The target is a peptidase C39 domain-containing protein from Ignavibacteriota.

Target sequence: MSRFVNKIFNYLKSIEEFIDPTSICLDINKSVQLDRFSCGIHSAFMILNYFNKVKYLREINYNTELLKKDGIDTEPLLNIIRNFNCSVKVNSNAFLSDITKSINDKNPILISVDDGEHWVVVYGYSMNSIFVLDPSPLSAIRCRWNVKTFLKRWDENWIAVVSDK

Starting minibinder sequence: QILIEFPGKELTEEQLKKKVKQIMKAIKKIGKMGIVTKEDVKEEIAELRKLYKEGKKTGDYNDIPDALHDAFNVLNQMGVLDEDFYNFQ

Predicted complex (target, then binder):
Amino acid sequence: MSRFVNKIFNYLKSIEEFIDPTSICLDINKSVQLDRFSCGIHSAFMILNYFNKVKYLREINYNTELLKKDGIDTEPLLNIIRNFNCSVKVNSNAFLSDITKSINDKNPILISVDDGEHWVVVYGYSMNSIFVLDPSPLSAIRCRWNVKTFLKRWDENWIAVVSDK
Amino acid sequence: QILIEFPGKELTEEQLKKKVKQIMKAIKKIGKMGIVTKEDVKEEIAELRKLYKEGKKTGDYNDIPDALHDAFNVLNQMGVLDEDFYNFQ
Repeated sequence: MSRFVNKIFNYLKSIEEFIDPTSICLDINKSVQLDRFSCGIHSAFMILNYFNKVKYLREINYNTELLKKDGIDTEPLLNIIRNFNCSVKVNSNAFLSDITKSINDKNPILISVDDGEHWVVVYGYSMNSIFVLDPSPLSAIRCRWNVKTFLKRWDENWIAVVSDK
Repeated sequence: QILIEFPGKELTEEQLKKKVKQIMKAIKKIGKMGIVTKEDVKEEIAELRKLYKEGKKTGDYNDIPDALHDAFNVLNQMGVLDEDFYNFQ
């Protein structure tokens, strides 16, 4: 990261801590998609970049034509993450406490939202909210969903906890 | 022909030029906010110009997508990119 980019990222983190001192956040750089179908690739990139596995989005190879047509399914997406020497632990019947435990352990979480149509990353939480990095350019800068909103959008109580190998 | 691909989108040379200009404008806008020094702004703009000039000279723009993506991520979060930046029509 350039000095410019790093200073702005640190400024954004300082604002977040000032707004809610109960927050626990992972230091993940947001990656924003410029289309309507690459949310999974950007979600994988955010996680892999956090673990210093990739520096640039272009290091993640995927079939562009398939991505445009169908997006990316769960297992291919998890395999992208595994192929960069990360461990993935799936829980298909997770509780909020599984999410907060993972964040406390410094492990980001991949989830699907909106009936499985969109991929996002859980990067933090506070007393009453779950913090989400959403690749969509139409989303708020860093989404802080109160628990009620999170539970409505969360698909199938499914999580993939990603850890460094 | 080229260009930046944020998965699923390949840019033409004309589209890349437009994105570079839009990002430089947003960087200058941040410079007025007191978060970064004037030297930080100058160095960031100079690096983007250098990469663009190198790509135009050699026909190889591969270094620009990485620099644009890094800048885009923080500029998007600061809300300083114009609405038409997100239009690829």

All structures and effects on binding described here are computed, not measured by experiment.

Should we worry about what V36Y/Y86L does to the starting binder?

Result: Yes, predicted binding is far worse. Beforehand, the binder's loop residues Val36 and Tyr86 rest on separate target patches, Val36 on Phe4, Lys7 and Ile8, and Tyr86 on Pro137. The mutant has no reliable modelled pose. Tyrosine may crowd the first patch, or leucine may fit the second poorly, but the effects cannot be separated.

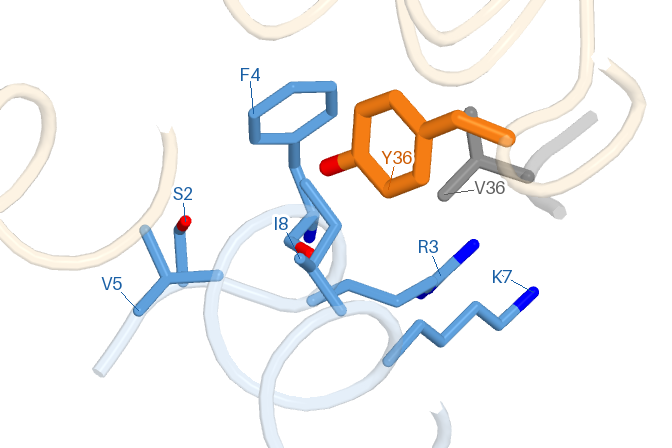
V36Y laid onto the earlier pose near target Phe4, Lys7 and Ile8, with the old side chain gray, the new one orange and target residues blue. The close-ups each come from a single predicted structure, whose polar contacts are dashed; the discussion ignores those that don't recur across predictions.

Would you keep A71I or drop it?

Result: Drop it, as predicted binding suffers. Ala71, in the binder's third helix, only grazes target Val5. With isoleucine the complex cannot be placed with confidence, which suggests there is little room for a branched side chain.

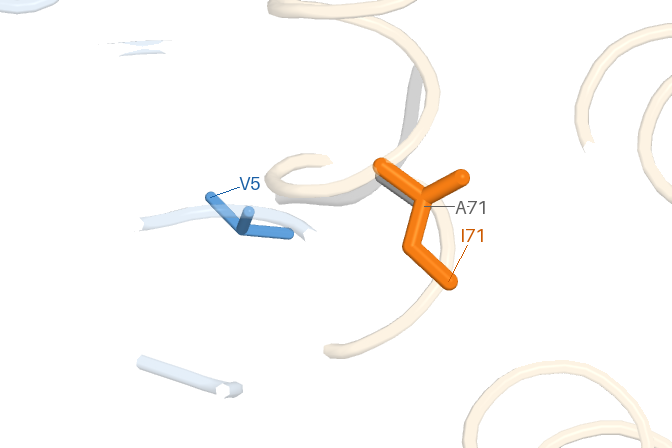
A71I beside target Val5.

Would the binder bind better or worse after P7A/K9V?

Result: Far better, by prediction, and this mutant becomes the current lead. The binder's loop residue Pro7 only brushes target Asp35, and Lys9, in its second strand, makes no lasting contact. Ala7 now lies against target Gln33 and Leu34 and forms a backbone-to-backbone hydrogen bond with Leu34, while Val9 packs against Leu34 and Asp35. Binder Glu10 also gains a salt bridge to target Lys68, and binder His69 hydrogen-bonds to the backbone of target Val32. Alanine supplies the backbone NH that proline lacks, and valine suits strands and nonpolar neighbours, so either swap or both could be responsible.

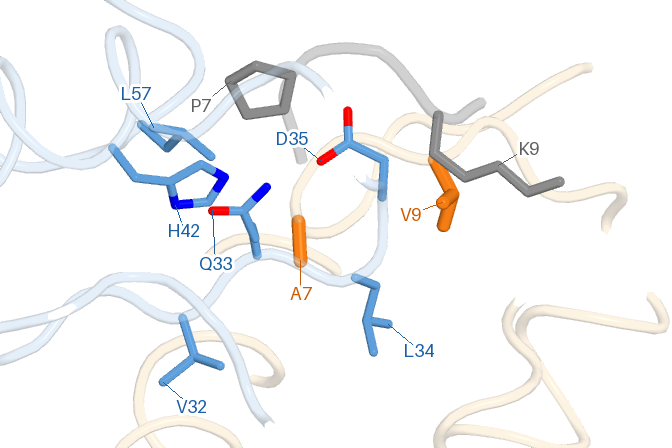
P7A/K9V near target Gln33, Leu34 and Asp35, with the old binder laid onto the new pose.

Does V74L favour or disfavour binding?

Result: It disfavours binding in the prediction. Val74, in the binder's third helix, sits on target Val5 and Ile8, and leucine additionally reaches Phe9. However, the Glu10 salt bridge and His69's bond to target Val32 disappear, so the longer side chain may nudge the binder out of position.

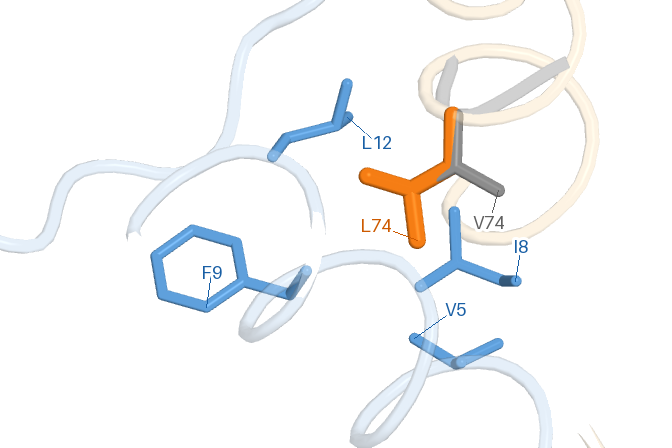
V74L among target Val5, Ile8, Phe9 and Leu12.

True or false: would M78F outperform the current lead?

Result: False, the two are predicted to roughly tie, and the lead stays. At this third-helix position, methionine and phenylalanine both cover target Ile8, Tyr11 and Leu12. That nonpolar patch seems to accept either a flexible chain or a ring.

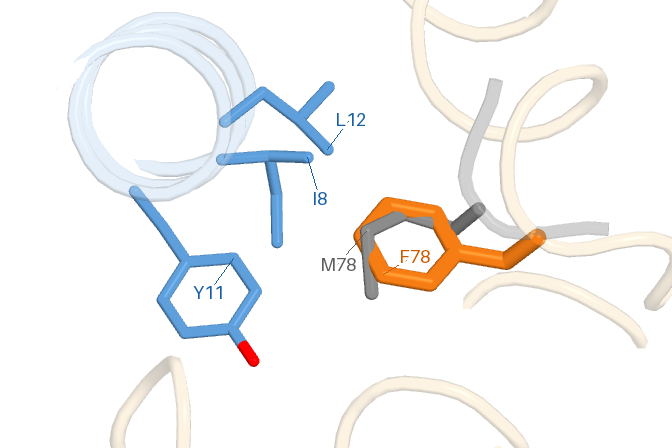
M78F against target Ile8, Tyr11 and Leu12.

Is A7E/I35P a cause for concern?

Result: Yes, binding is predicted to worsen greatly. Binder Glu7 still touches target Leu34, but its backbone now bonds to target His42, and Ala7's bond to Leu34 is gone. In another binder loop, Ile35 touches target Ile8 and Tyr11, whereas proline keeps only Tyr11. The Glu10 salt bridge goes too. Either the new charge or the stiffer loop could be to blame.

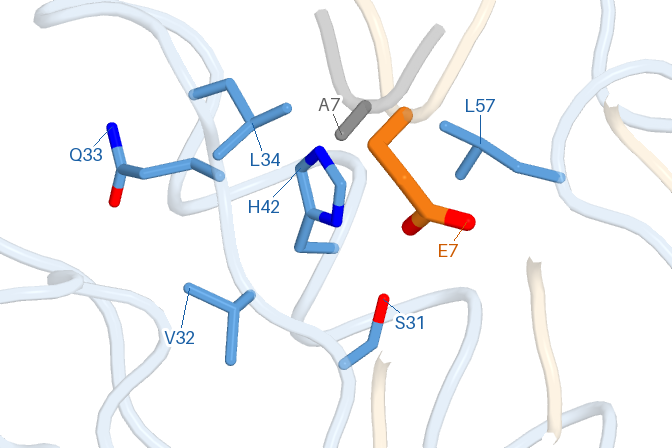
A7E near target Gln33, Leu34 and His42.

Is V36D one to keep or to drop?

Result: Drop it, since predicted binding falls sharply and no dependable pose emerges. Binder Val36 nestles against target Phe4, Lys7 and Ile8. Aspartate might in principle pair with the lysine, but placing a charge against the two hydrophobic residues probably costs more. Together with the earlier tyrosine mutant, this points to a compact nonpolar residue here.

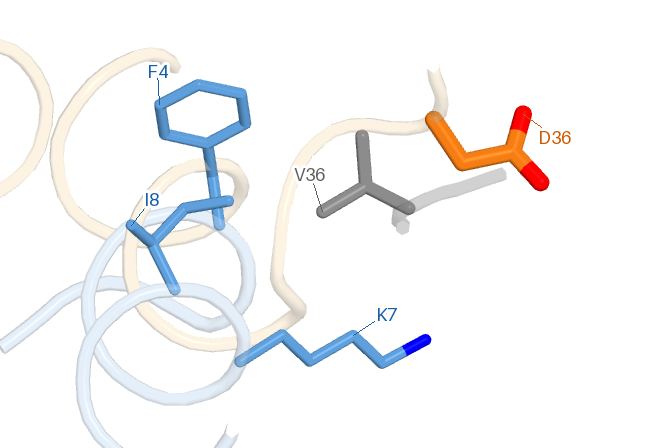
V36D laid onto the earlier pose beside target Phe4, Lys7 and Ile8.

Is binding better or worse with V41F/F72Y?

Result: Far worse, the prediction says. Val41, in the binder's second helix, just skims target Phe4, and Phe72, in its third, lies on target Val32 and Leu34. The mutant's position on the target is uncertain. Crowding at 41 or a hydroxyl in a greasy spot at 72 could each explain the loss.

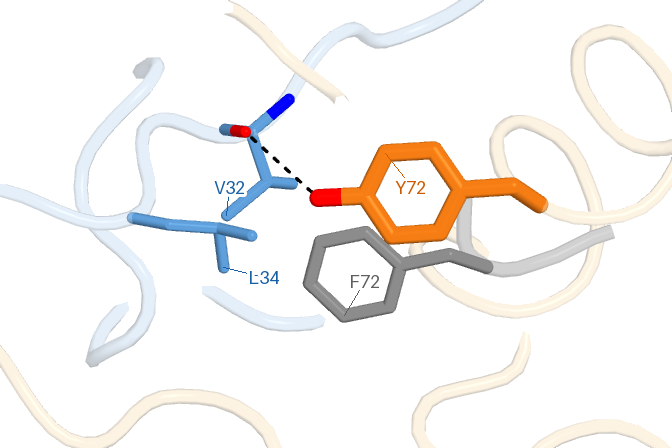
F72Y beside target Val32 and Leu34.

Does D70W work for or against binding?

Result: It is predicted to work strongly against it. Asp70, in the binder's third helix, touches target Val5. Tryptophan spreads across Met1, Val5, Phe9, Asn29, Phe45 and Asn49, but binder His69 loses its bond to target Val32, and binder Asn73 stops packing against target Lys30. The large ring may gain its contacts by displacing its neighbours.

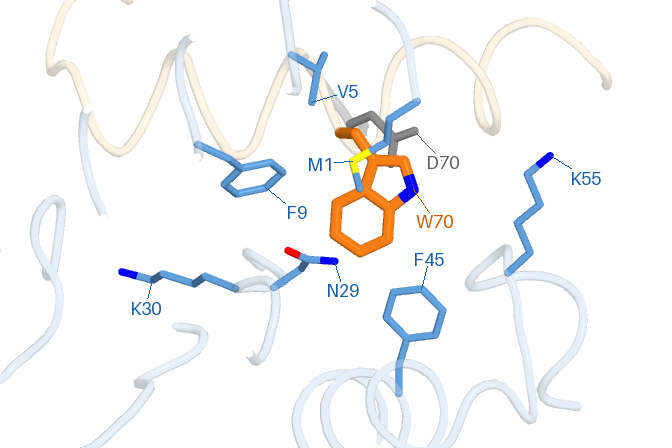
D70W among target Met1, Val5, Phe9, Asn29 and Phe45.

True or false: would E44D beat the current lead?

Result: False, predicted binding is about equal, so the lead keeps Glu44. From the binder's second helix, both acids hydrogen-bond to target Ser2 and lean on Phe4. The shorter one evidently still reaches.

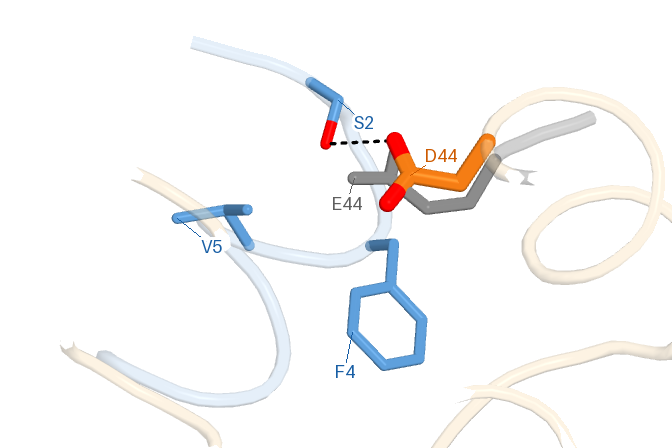
E44D near target Ser2, Phe4 and Val5.

Should we worry about A67I?

Result: No, it is predicted to enhance binding, and it joins P7A/K9V in the current lead. Ala67, in the binder's third helix, has no consistent target contact, while isoleucine reaches target Tyr56, whose ring is a plausible partner for a larger hydrophobic group. Nearby, binder Asp63 gains a salt bridge to target Arg58. Contact with target Ile8 shifts from binder Ile35 and Val36 to Ile30.

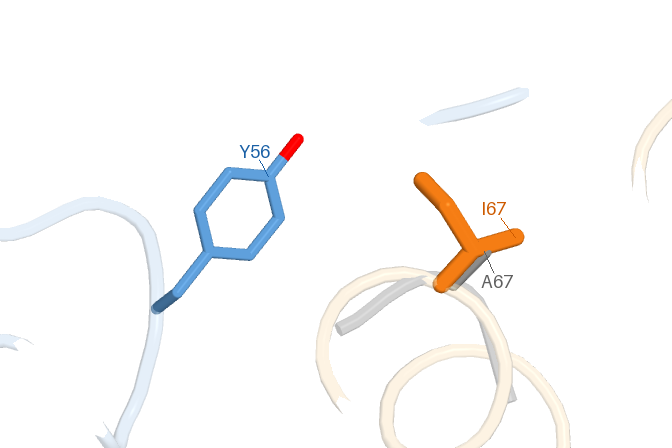
A67I beside target Tyr56.

Would you keep L3K/I30V or drop it?

Result: Either way, predicted binding hardly shifts, and the lead is unchanged. Binder loop position 3 makes no regular target contact as leucine or lysine. In the first helix, Val30 touches target Phe4 and Ile8 just as Ile30 does.

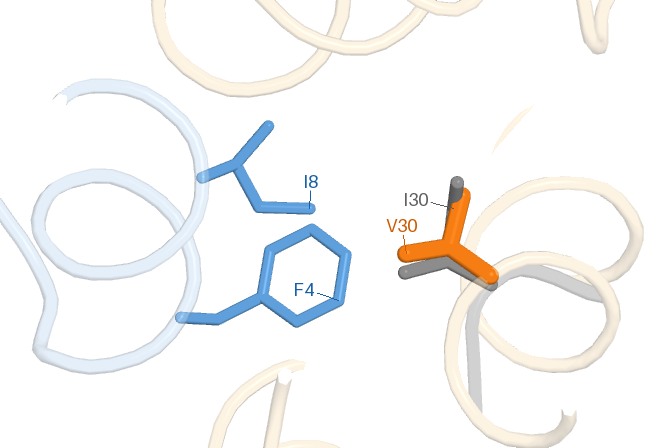
I30V against target Phe4 and Ile8.

Would the binder fare better or worse after Y86F?

Result: Worse, according to the prediction. In the current lead, the binder's loop residue Tyr86 lies against target Leu34 and Pro137, and phenylalanine does the same. The hydroxyl appears to matter, although the contacts do not show why.

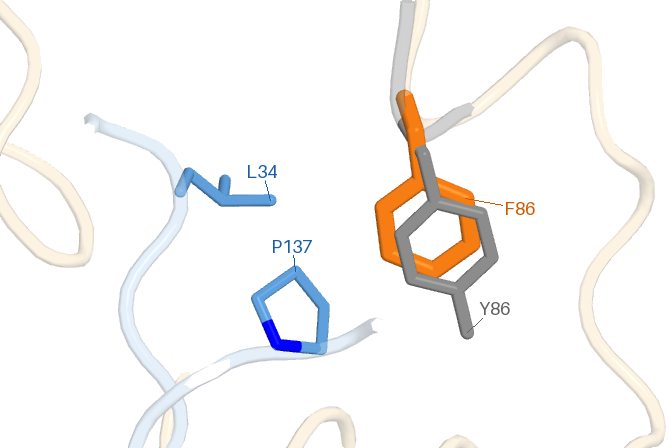
Y86F beside target Leu34 and Pro137.

Does K50R favour or disfavour binding?

Result: It is predicted to do neither, so Lys50 stays. This position in the binder's second helix does not steadily engage the target with either residue, and the swap preserves the positive charge.

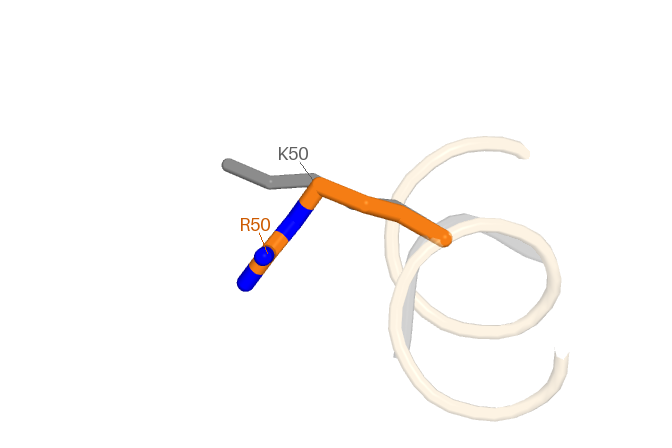
K50R, with no target residue close enough to be drawn.

True or false: would F6W/F85K outperform the current lead?

Result: False, it is predicted to fall far short. Phe6, in the binder's first strand, and Phe85, in a loop, both press on target Leu34. Trp6 keeps that contact, but Lys85 lets go. Ala7's backbone bond to Leu34 and the Glu10 salt bridge also vanish. The nonpolar cluster around Leu34 seems disturbed, whether by added bulk, added charge or both.

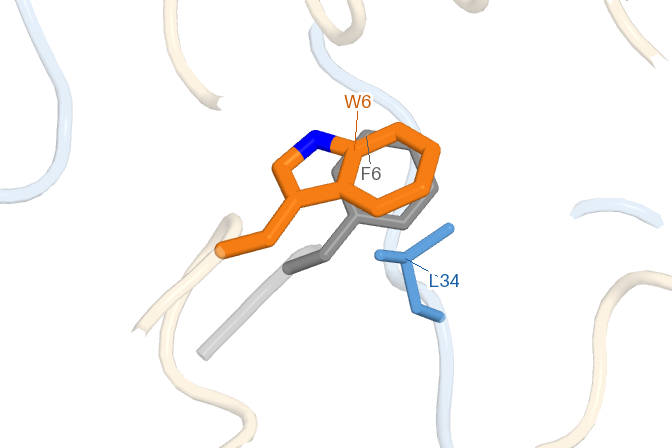
F6W against target Leu34.

Is I30V on its own anything to worry about?

Result: No, it leaves predicted binding about the same, and the lead keeps Ile30. Valine maintains the first helix's contacts with target Phe4 and Ile8, so one fewer carbon seems tolerable.

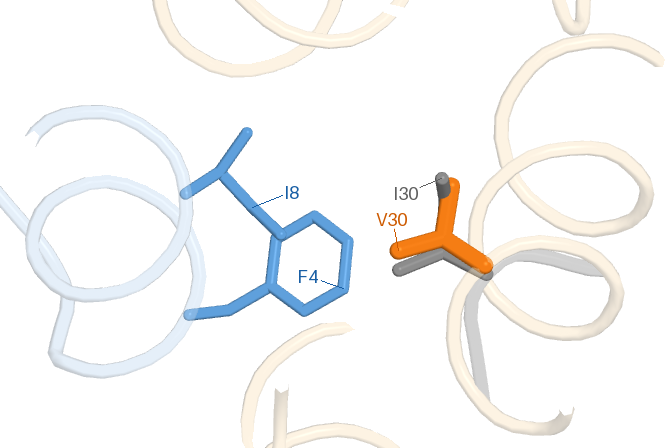
I30V beside target Phe4 and Ile8.

The best design overall carries P7A/K9V/A67I. It is predicted to bind far better than the start, and its interface is modelled with confidence.

Final sequence: QILIEFAGVELTEEQLKKKVKQIMKAIKKIGKMGIVTKEDVKEEIAELRKLYKEGKKTGDYNDIPDILHDAFNVLNQMGVLDEDFYNFQ

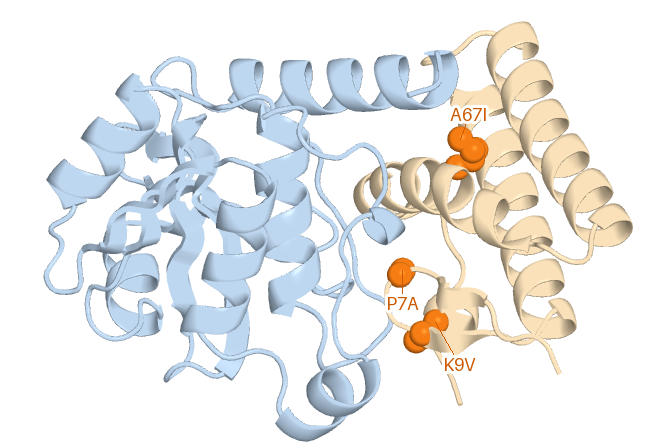
The whole final complex, with the target pale blue, the binder pale orange and the side chains that differ from the start as orange spheres.

Around target Leu34, the predictions favour a nonpolar cluster of binder Phe6, Val9, Phe72 and Phe85, along with Tyr86 rather than phenylalanine. They also favour Ala7, whose backbone bonds to Leu34, though it and Val9 were only introduced together. Opposite target Tyr56, isoleucine is preferred to alanine at binder position 67.

Along the target helix bearing Phe4, Ile8 and Tyr11, the predictions favour well-fitted hydrophobic residues on the binder: valine at 36 and 74, isoleucine or valine at 30, and methionine or phenylalanine at 78.

Polar contacts complete the modelled interface. Binder Asp40 and Glu43 pair with target Arg3, Asp63 and Asp66 with Arg58, and Glu10 with Lys68. Either acid at binder position 44 reaches target Ser2, while binder His69 and Asn73 bond to the backbone of target Val32.

The predictions argue against a negative charge at binder position 36 and extra bulk at 70, 71 or 74. Even a side chain that touches more of the target can lower predicted binding, apparently by unsettling the contacts around it.